# Fitting a Minibinder to a Parvibaculum PAS Domain

A tyrosine in a loop of the target, with a lysine and a glutamate just before it, marks the site explored here. The target is a PAS domain-containing protein from Parvibaculum, possibly a single domain of it, and the binder is a helical miniprotein of 63 residues.

Target sequence: MLNNVTQFQLLENFAALPPKLGALHAWWSKVQDAKGGALPGRTDVDPAALRNLLPHIALVDVLRDPLDWRYRLVGTRLVEVMGGERTGKRMRELLSPPAIEGSLMLMTRILETRAPLAFMGTLYWLEKEYVGFTALVLPLSNDGTEIDMGMMGLDFELPA

Starting binder sequence: DERERAIEAEIEAIRAGGEPTAEQQRRIKILNIYKNLHRKERLGELTDEMRPYYESNAREIAQ

Here is the predicted structure of the unmutated complex.
Amino acid sequence: MLNNVTQFQLLENFAALPPKLGALHAWWSKVQDAKGGALPGRTDVDPAALRNLLPHIALVDVLRDPLDWRYRLVGTRLVEVMGGERTGKRMRELLSPPAIEGSLMLMTRILETRAPLAFMGTLYWLEKEYVGFTALVLPLSNDGTEIDMGMMGLDFELPA
Amino acid sequence: DERERAIEAEIEAIRAGGEPTAEQQRRIKILNIYKNLHRKERLGELTDEMRPYYESNAREIAQ
Repeated sequence: MLNNVTQFQLLENFAALPPKLGALHAWWSKVQDAKGGALPGRTDVDPAALRNLLPHIALVDVLRDPLDWRYRLVGTRLVEVMGGERTGKRMRELLSPPAIEGSLMLMTRILETRAPLAFMGTLYWLEKEYVGFTALVLPLSNDGTEIDMGMMGLDFELPA
Repeated sequence: DERERAIEAEIEAIRAGGEPTAEQQRRIKILNIYKNLHRKERLGELTDEMRPYYESNAREIAQ
């Protein structure tokens, strides 16, 4: 469990998600239901349906050997808060060693469960340990079998 | 520091009551952030960028 600002904390109760992340989870669930339980794929990502959420999300690719996420698209709010252009970069290029370890543990869990995962943390790898966040990670599959993408929504705890 | 120890005691009390609810998990996060910012203020290490966060978390824990 999280005892300080350097580790990620799983959030198992999705009813407690911040509103925009709750809306994102609902979108993913609705698409999955419409597909008879199959995971959403890239073609299901409808910018019009996600309009107000787009600034708060990123699309990532699953890389293997070694396992990692790679940014494909990054919402403008994520860029504003975390800084720098991230498109095309792997998580291990952007995170500190402890955050890389945490990210890989969460990624492994998502790949094993094939289900959404939420967690809380701070931006400690950016020297902004005073900025708290909640994240929602949604598995995507383009071929209906293998998870080959993810959609990440982030909500930052910023002062007024 | 007495303020920081009080924060640690509140976190311990929450965890001693069993598995934290989502609200309690969020409060623990806020308490830990405030504790670190309070330590920085006490040591003269609080930057201008940190100050709005320090003030915001202080208000949150006072609720």

All structures and binding effects here are computed by a predictive model, and none is measured.

The tyrosine is the target's Tyr130. Around it lie strand residues such as Met120, Thr122 and Phe133, and a loop running from Glu157 to Pro159. The binder faces this surface with its second and third helices. Each variant is made from the baseline, the best design so far, and compared with it.

## 1. E19P

Does E19P tend to improve or spoil predicted binding? It seems to do neither, and the baseline stays as it is.

The binder's Glu19 lies in a loop and has no lasting contact with the target, nor does the proline that replaces it. Proline removes a charge and restricts the backbone, but this loop appears to tolerate both changes.

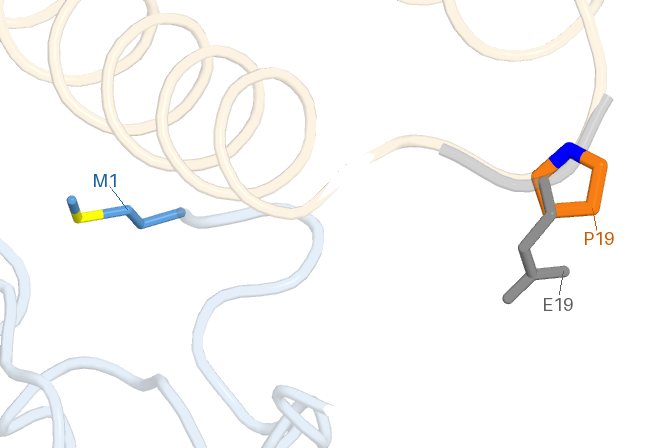
The E19P replacement is shown with the target's Met1, with the old side chain in gray, the new one in orange and target residues in blue. In every panel, a dashed line is a polar contact in that particular model; the text counts only contacts that most of the models share.

## 2. E49P and M50Y

E49P with M50Y: keep or toss? Toss, as predicted binding is far worse.

Both positions are in the binder's third helix. Glu49 forms a salt bridge with the target's Lys128 and both hydrogen-bonds to and rests against Tyr130, which Met50 also touches. The variant has no reliable predicted placement. Proline cannot supply Glu49's polar contacts and may distort the helix, while tyrosine may crowd the space methionine fills. Either could be responsible.

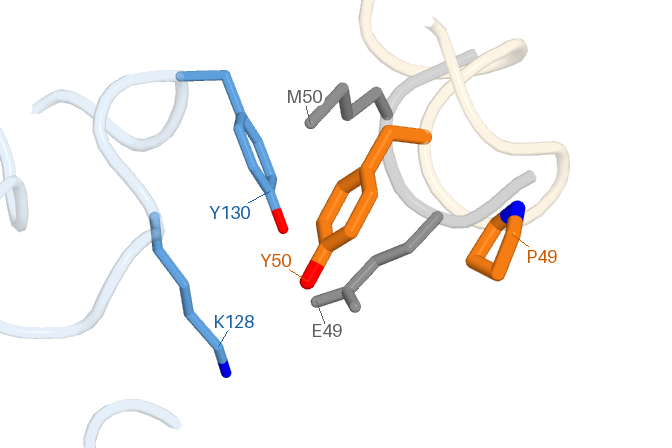
E49P and M50Y are shown with the target's Lys128 and Tyr130, with the variant laid onto the earlier design's pose.

## 3. Y53V

Gain, loss or no change from Y53V? A large predicted loss.

Tyr53, in the binder's third helix, lies against the target's Tyr130, Val131, Leu158 and Pro159, linking two separate loops. With valine there, the model cannot dock the binder convincingly. This short, branched side chain probably cannot span the same surface, and it is also less suited to a helix.

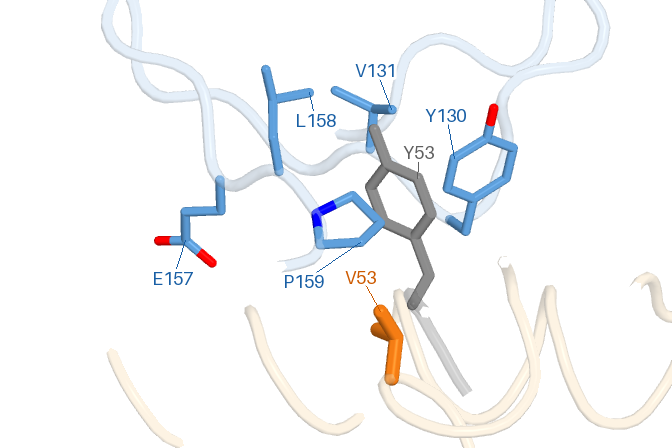
Y53V is shown with the target's Tyr130, Val131 and Glu157 to Pro159.

## 4. L37M and E49A

Is complex formation favoured or disfavoured by L37M with E49A? Strongly disfavoured, the model predicts.

Leu37, in the binder's second helix, meets the target's Tyr130, as does Glu49 from the third. After the replacements, no dependable arrangement of the complex emerges. Methionine keeps position 37 hydrophobic, whereas alanine can neither hydrogen-bond to Tyr130 through its side chain nor pair with Lys128. That makes E49A the likelier cause, though it is not tested alone.

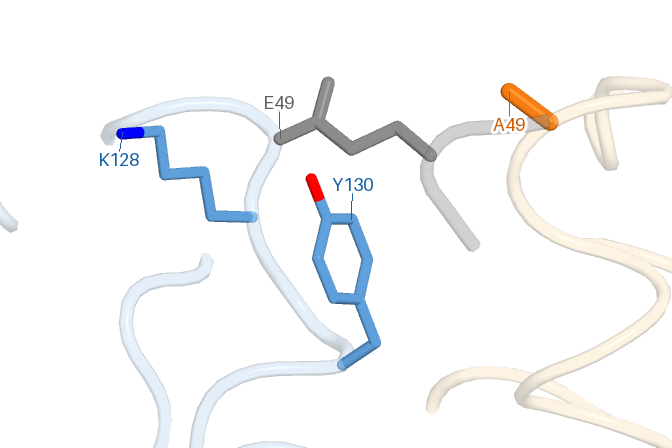
E49A is shown with the target's Lys128 and Tyr130.

## 5. E49F and Y53F

Would E49F with Y53F tighten or loosen the grip on the target? It is predicted to loosen it greatly.

The binder's Glu49 trades its carboxylate, the partner of the target's Lys128 and Tyr130, for a nonpolar ring. Its Tyr53 loses only a hydroxyl. The model finds no trustworthy position for this variant, so there are no new contacts to inspect. The change at 49 is chemically more drastic, but the two effects cannot be separated.

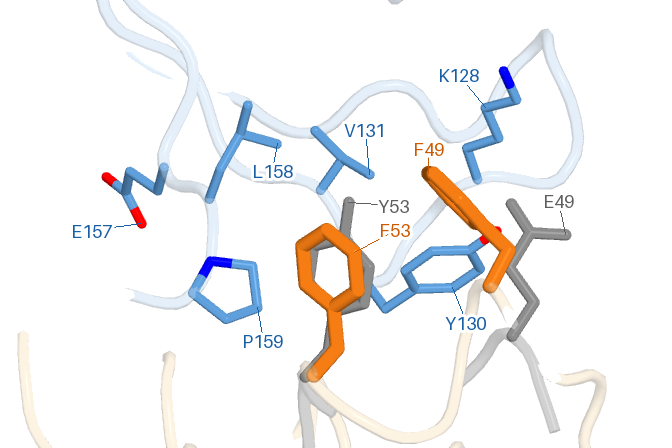
E49F and Y53F are shown with the target's Lys128, Tyr130, Val131 and Glu157 to Pro159.

## 6. R26H, I33M and K40Q

How would you describe the impact of R26H, I33M and K40Q on binding? Strongly negative, by prediction.

All three lie in the binder's second helix. Arg26 forms a salt bridge with the target's Glu157, which histidine only grazes. Ile33 sits against Thr122 and Tyr130, while methionine contacts Gly132 and Glu157 instead. Lys40 pairs with Glu129, but glutamine finds no stable partner. The binder's Gln25 also loses its hydrogen bond to the backbone of the target's Leu10. Lost charge pairing and reduced cover for Tyr130 may both contribute.

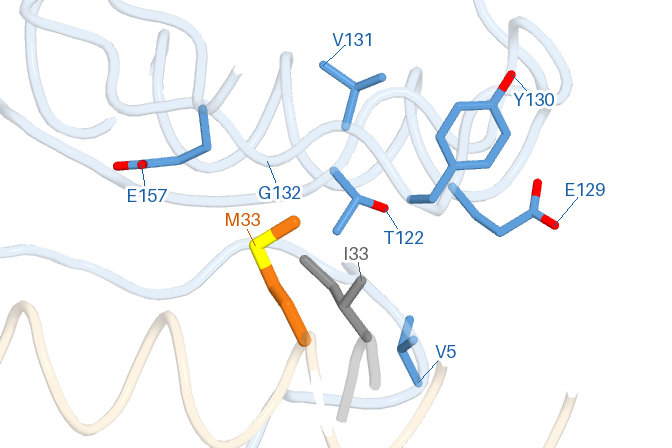
I33M is shown with target residues including Thr122, Tyr130, Gly132 and Glu157.

## 7. K29G and N32W

Do K29G and N32W tend to improve or spoil binding? They are predicted to spoil it badly.

In the binder's second helix, Lys29 lies against the target's Met120, hydrogen-bonds to the backbone of Phe133 and pairs with Glu157. Asn32 only brushes Asn4 and Val5. The variant cannot be placed with confidence. Glycine removes a well-connected side chain and tends to destabilize helices, while tryptophan may be too bulky near the target's N-terminus.

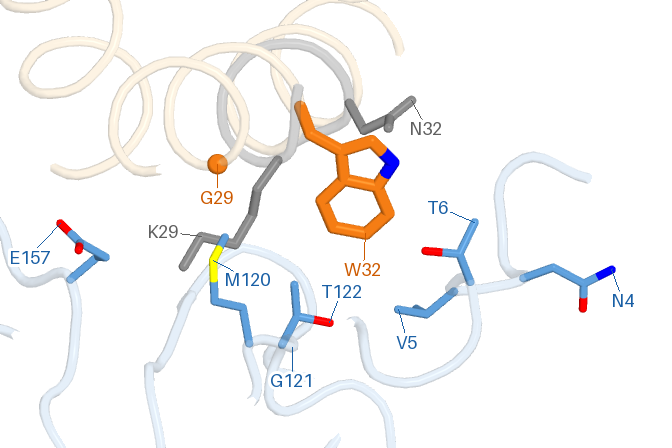
K29G and N32W are shown with target residues including Asn4, Val5, Met120 and Glu157.

## 8. Y53H

Y53H: keep or toss? Toss, because computed binding falls sharply.

Histidine keeps a ring at the binder's position 53, yet no convincing complex results. It is smaller and more polar than tyrosine, so it probably covers the target's Tyr130, Val131, Leu158 and Pro159 poorly. Together with Y53V, this suggests that the patch needs a large, mostly nonpolar side chain.

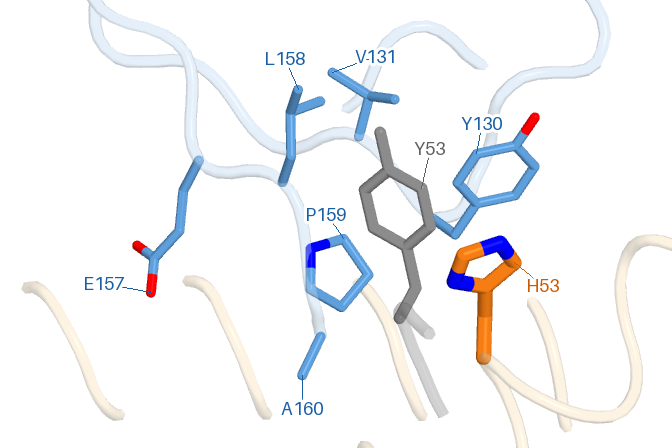
Y53H is shown with the target's Tyr130, Val131 and Glu157 to Ala160.

## 9. K29Y and Y53F

Gain, loss or no change from K29Y with Y53F? The prediction is a large loss.

The binder's new Tyr29 touches the target's Met120, Gly121, Gly132 and Glu157 and keeps the hydrogen bond to the Phe133 backbone, though the salt bridge is gone. Phe53 retains the contacts of Tyr53, while the binder's Gln25 slips off Met120. These contacts do not readily explain so large a drop. A rigid ring may fit awkwardly at 29, or the hydroxyl at 53 may matter in a way they do not reveal.

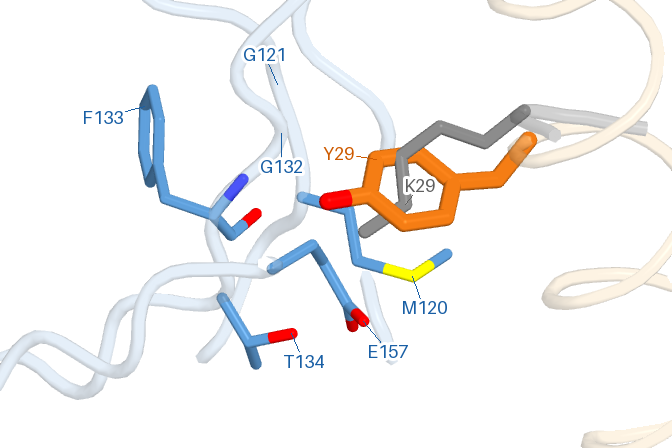
K29Y is shown with the target's Met120, Gly121, Gly132 to Thr134 and Glu157.

## 10. S56Y

Is complex formation favoured or disfavoured by S56Y? Favoured, according to the model, and this variant becomes the baseline.

Ser56, in the binder's third helix, reaches only the target's Pro159. Tyrosine lies along Glu157, Leu158 and Pro159 and hydrogen-bonds to Glu157. The binder's Arg26 also gains contact with the target's Met120. As the only replacement, S56Y earns the credit, probably because a larger side chain covers loop surface that serine leaves exposed.

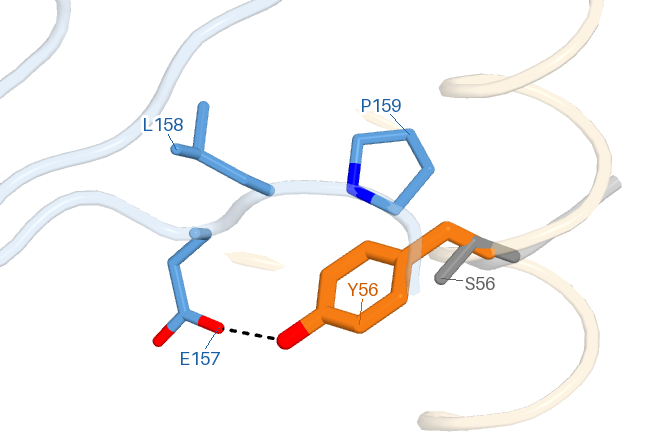
S56Y is shown with the target's Glu157, Leu158 and Pro159.

## 11. L37K and E49D

Would L37K with E49D tighten or loosen the grip? The model expects a far looser grip.

In the baseline, the binder's Leu37 and Glu49 both touch the target's Tyr130, and Glu49 hydrogen-bonds to it. The variant binds in a different modelled position. Lys37 has no consistent partner, while Asp49 meets the target's Leu54, Pro55 and Thr76, hydrogen-bonding to the last. A charge at 37 may be unwelcome beside the Tyr130 ring, and aspartate may be too short to stand in for glutamate.

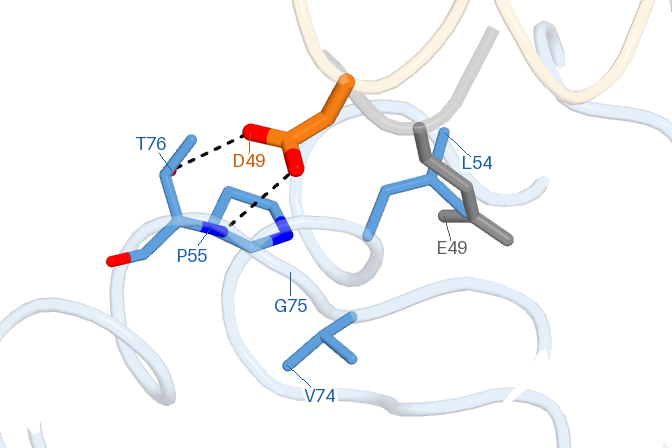
E49D is shown with the target's Leu54, Pro55 and Val74 to Thr76, with the old binder laid onto the new pose.

## 12. Y53L and Y56A

How would you describe the impact of Y53L with Y56A? Very negative, in the prediction.

The binder's two tyrosines together cover the target's Tyr130, Val131 and Glu157 to Pro159. With both shortened, the model settles on no credible complex. Leucine is hydrophobic but lacks a broad, flat face, and alanine gives up the reach at 56. Since the starting design docks with a small serine at 56, the lost ring at 53 is the stronger suspect.

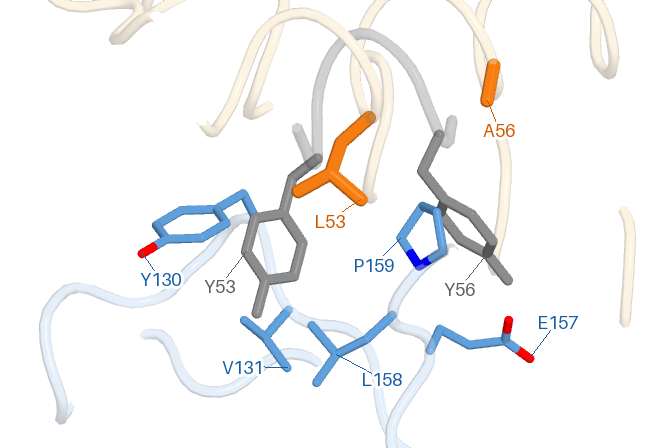
Y53L and Y56A are shown with the target's Tyr130, Val131 and Glu157 to Pro159.

## 13. I7V, Q25M and Y56M

Do I7V, Q25M and Y56M tend to improve or spoil binding? They are predicted to improve it, and all three pass into the baseline.

Position 7, in the binder's first helix, stays clear of the target with either side chain. In the second helix, Met25 keeps Gln25's contacts with the target's Gln9 and Met120 but loses the hydrogen bond to the Leu10 backbone. Met56 still covers Glu157 to Pro159, without tyrosine's hydrogen bond. Those hydrogen bonds therefore appear dispensable. Flexible methionines may fit more snugly, but the contacts do not establish the source of the gain.

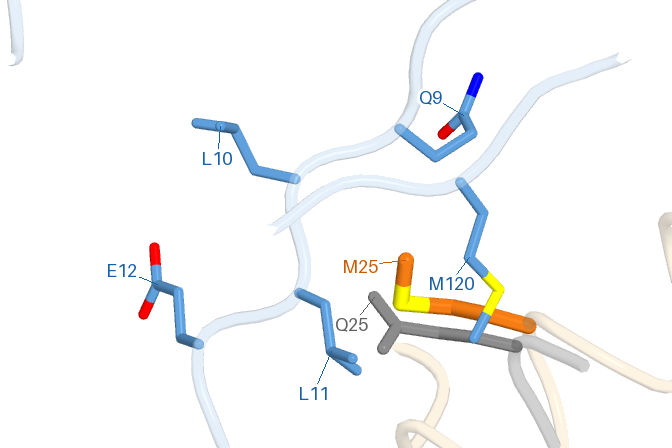
Q25M is shown with the target's Gln9 to Glu12 and Met120.

## 14. M25A, L37M and P52K

M25A, L37M and P52K: keep or toss? Toss, since predicted binding worsens.

The binder's Met25 rests on the target's Gln9 and Met120, whereas alanine scarcely reaches Met120. Met37 retains leucine's contact with Tyr130, and Lys52, in the third helix, retains proline's contact with Pro159. The clearest loss is thus the packing at 25, although the other replacements may contribute.

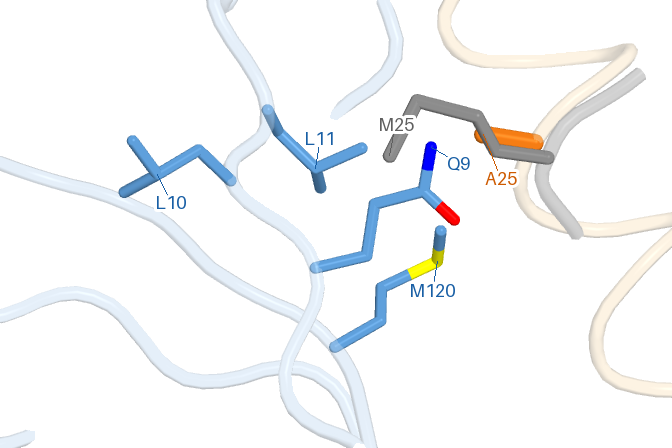
M25A is shown with the target's Gln9 to Leu11 and Met120.

## 15. M25Q and K29M

Gain, loss or no change from M25Q with K29M? A predicted gain, and the pair is carried forward.

The binder's position 25 returns to glutamine, now touching the target's Gln9 and Leu11 instead of Gln9 and Met120. Met29 keeps lysine's packing against Met120 and Gly132 and also lies against Glu157, giving up the salt bridge and the hydrogen bond to Phe133. A slender, uncharged chain may suit this spot by avoiding the cost of burying a charge, without tyrosine's rigid bulk. Neither replacement is tested alone.

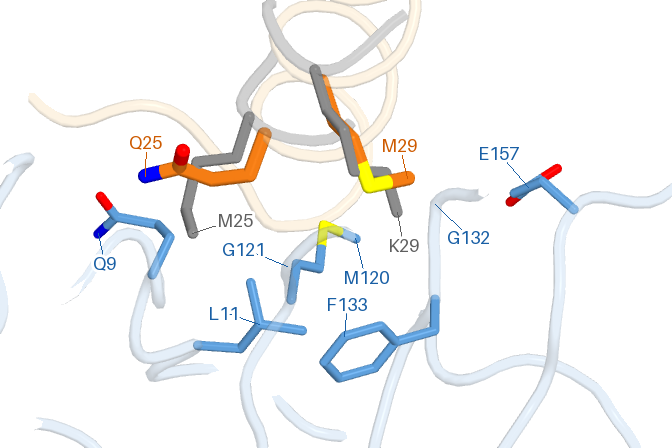
M25Q and K29M are shown with target residues including Gln9, Leu11, Met120, Gly132 and Glu157.

## 16. A22R and R26E

Is complex formation favoured or disfavoured by A22R with R26E? It is predicted to be heavily disfavoured, so the baseline stands.

In the binder's second helix, Ala22 skims the target's Leu11, Asn13, Ala16 and Met120, while arginine settles against Ala16. Glu26 still touches Met120 but puts a negative charge close to Glu157, where Arg26 makes a salt bridge. The binder's Met29 also loses its packing on Glu157, and its Glu49 loses its packing on Tyr130. Charge repulsion is the most plausible cause, though A22R may play a part.

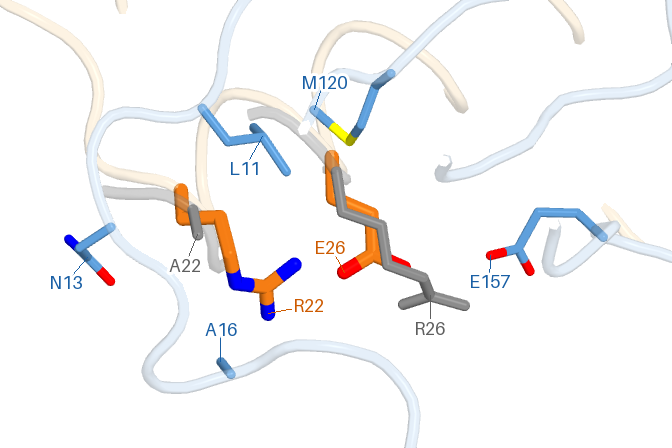
A22R and R26E are shown with the target's Leu11, Asn13, Ala16, Met120 and Glu157.

## What the target wants

The best design is variant 15, which differs from the start by I7V, K29M and S56M. Its predicted binding is far better than the starting design's, and its interface is modelled with confidence.

Final binder sequence: DERERAVEAEIEAIRAGGEPTAEQQRRIMILNIYKNLHRKERLGELTDEMRPYYEMNAREIAQ

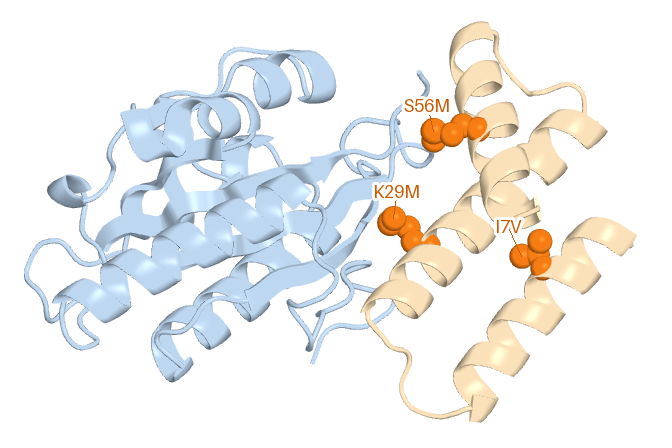
The final complex is shown with the target in pale blue, the binder in pale orange and the side chains that differ from the start as orange spheres.

The predictions favor surrounding the target's Tyr130 with the binder's hydrophobic Ile33, Leu37 and Met50, with Glu49 supplying a hydrogen bond. Every variant that replaces Glu49 fares far worse, though each carries another change. The evidence is firmest for Tyr53, which links Tyr130 and Val131 to Leu158 and Pro159, and for which neither valine nor histidine can substitute.

Along the target's Glu157 to Pro159, they favor a large side chain at binder position 56, such as methionine or tyrosine, with Pro52 also resting on Pro159. Near the target's Met120, the favored combination is a positive Arg26 paired with Glu157, a flexible, nonpolar Met29, and a side chain at 25 long enough to reach Gln9, such as glutamine or methionine.

The predictions argue most clearly against shrinking position 53. With less certainty, because these replacements come in groups, they also argue against giving up Glu49, placing a charge at 37, using glycine or tyrosine at 29, and facing the target's Glu157 with an acidic side chain at 26.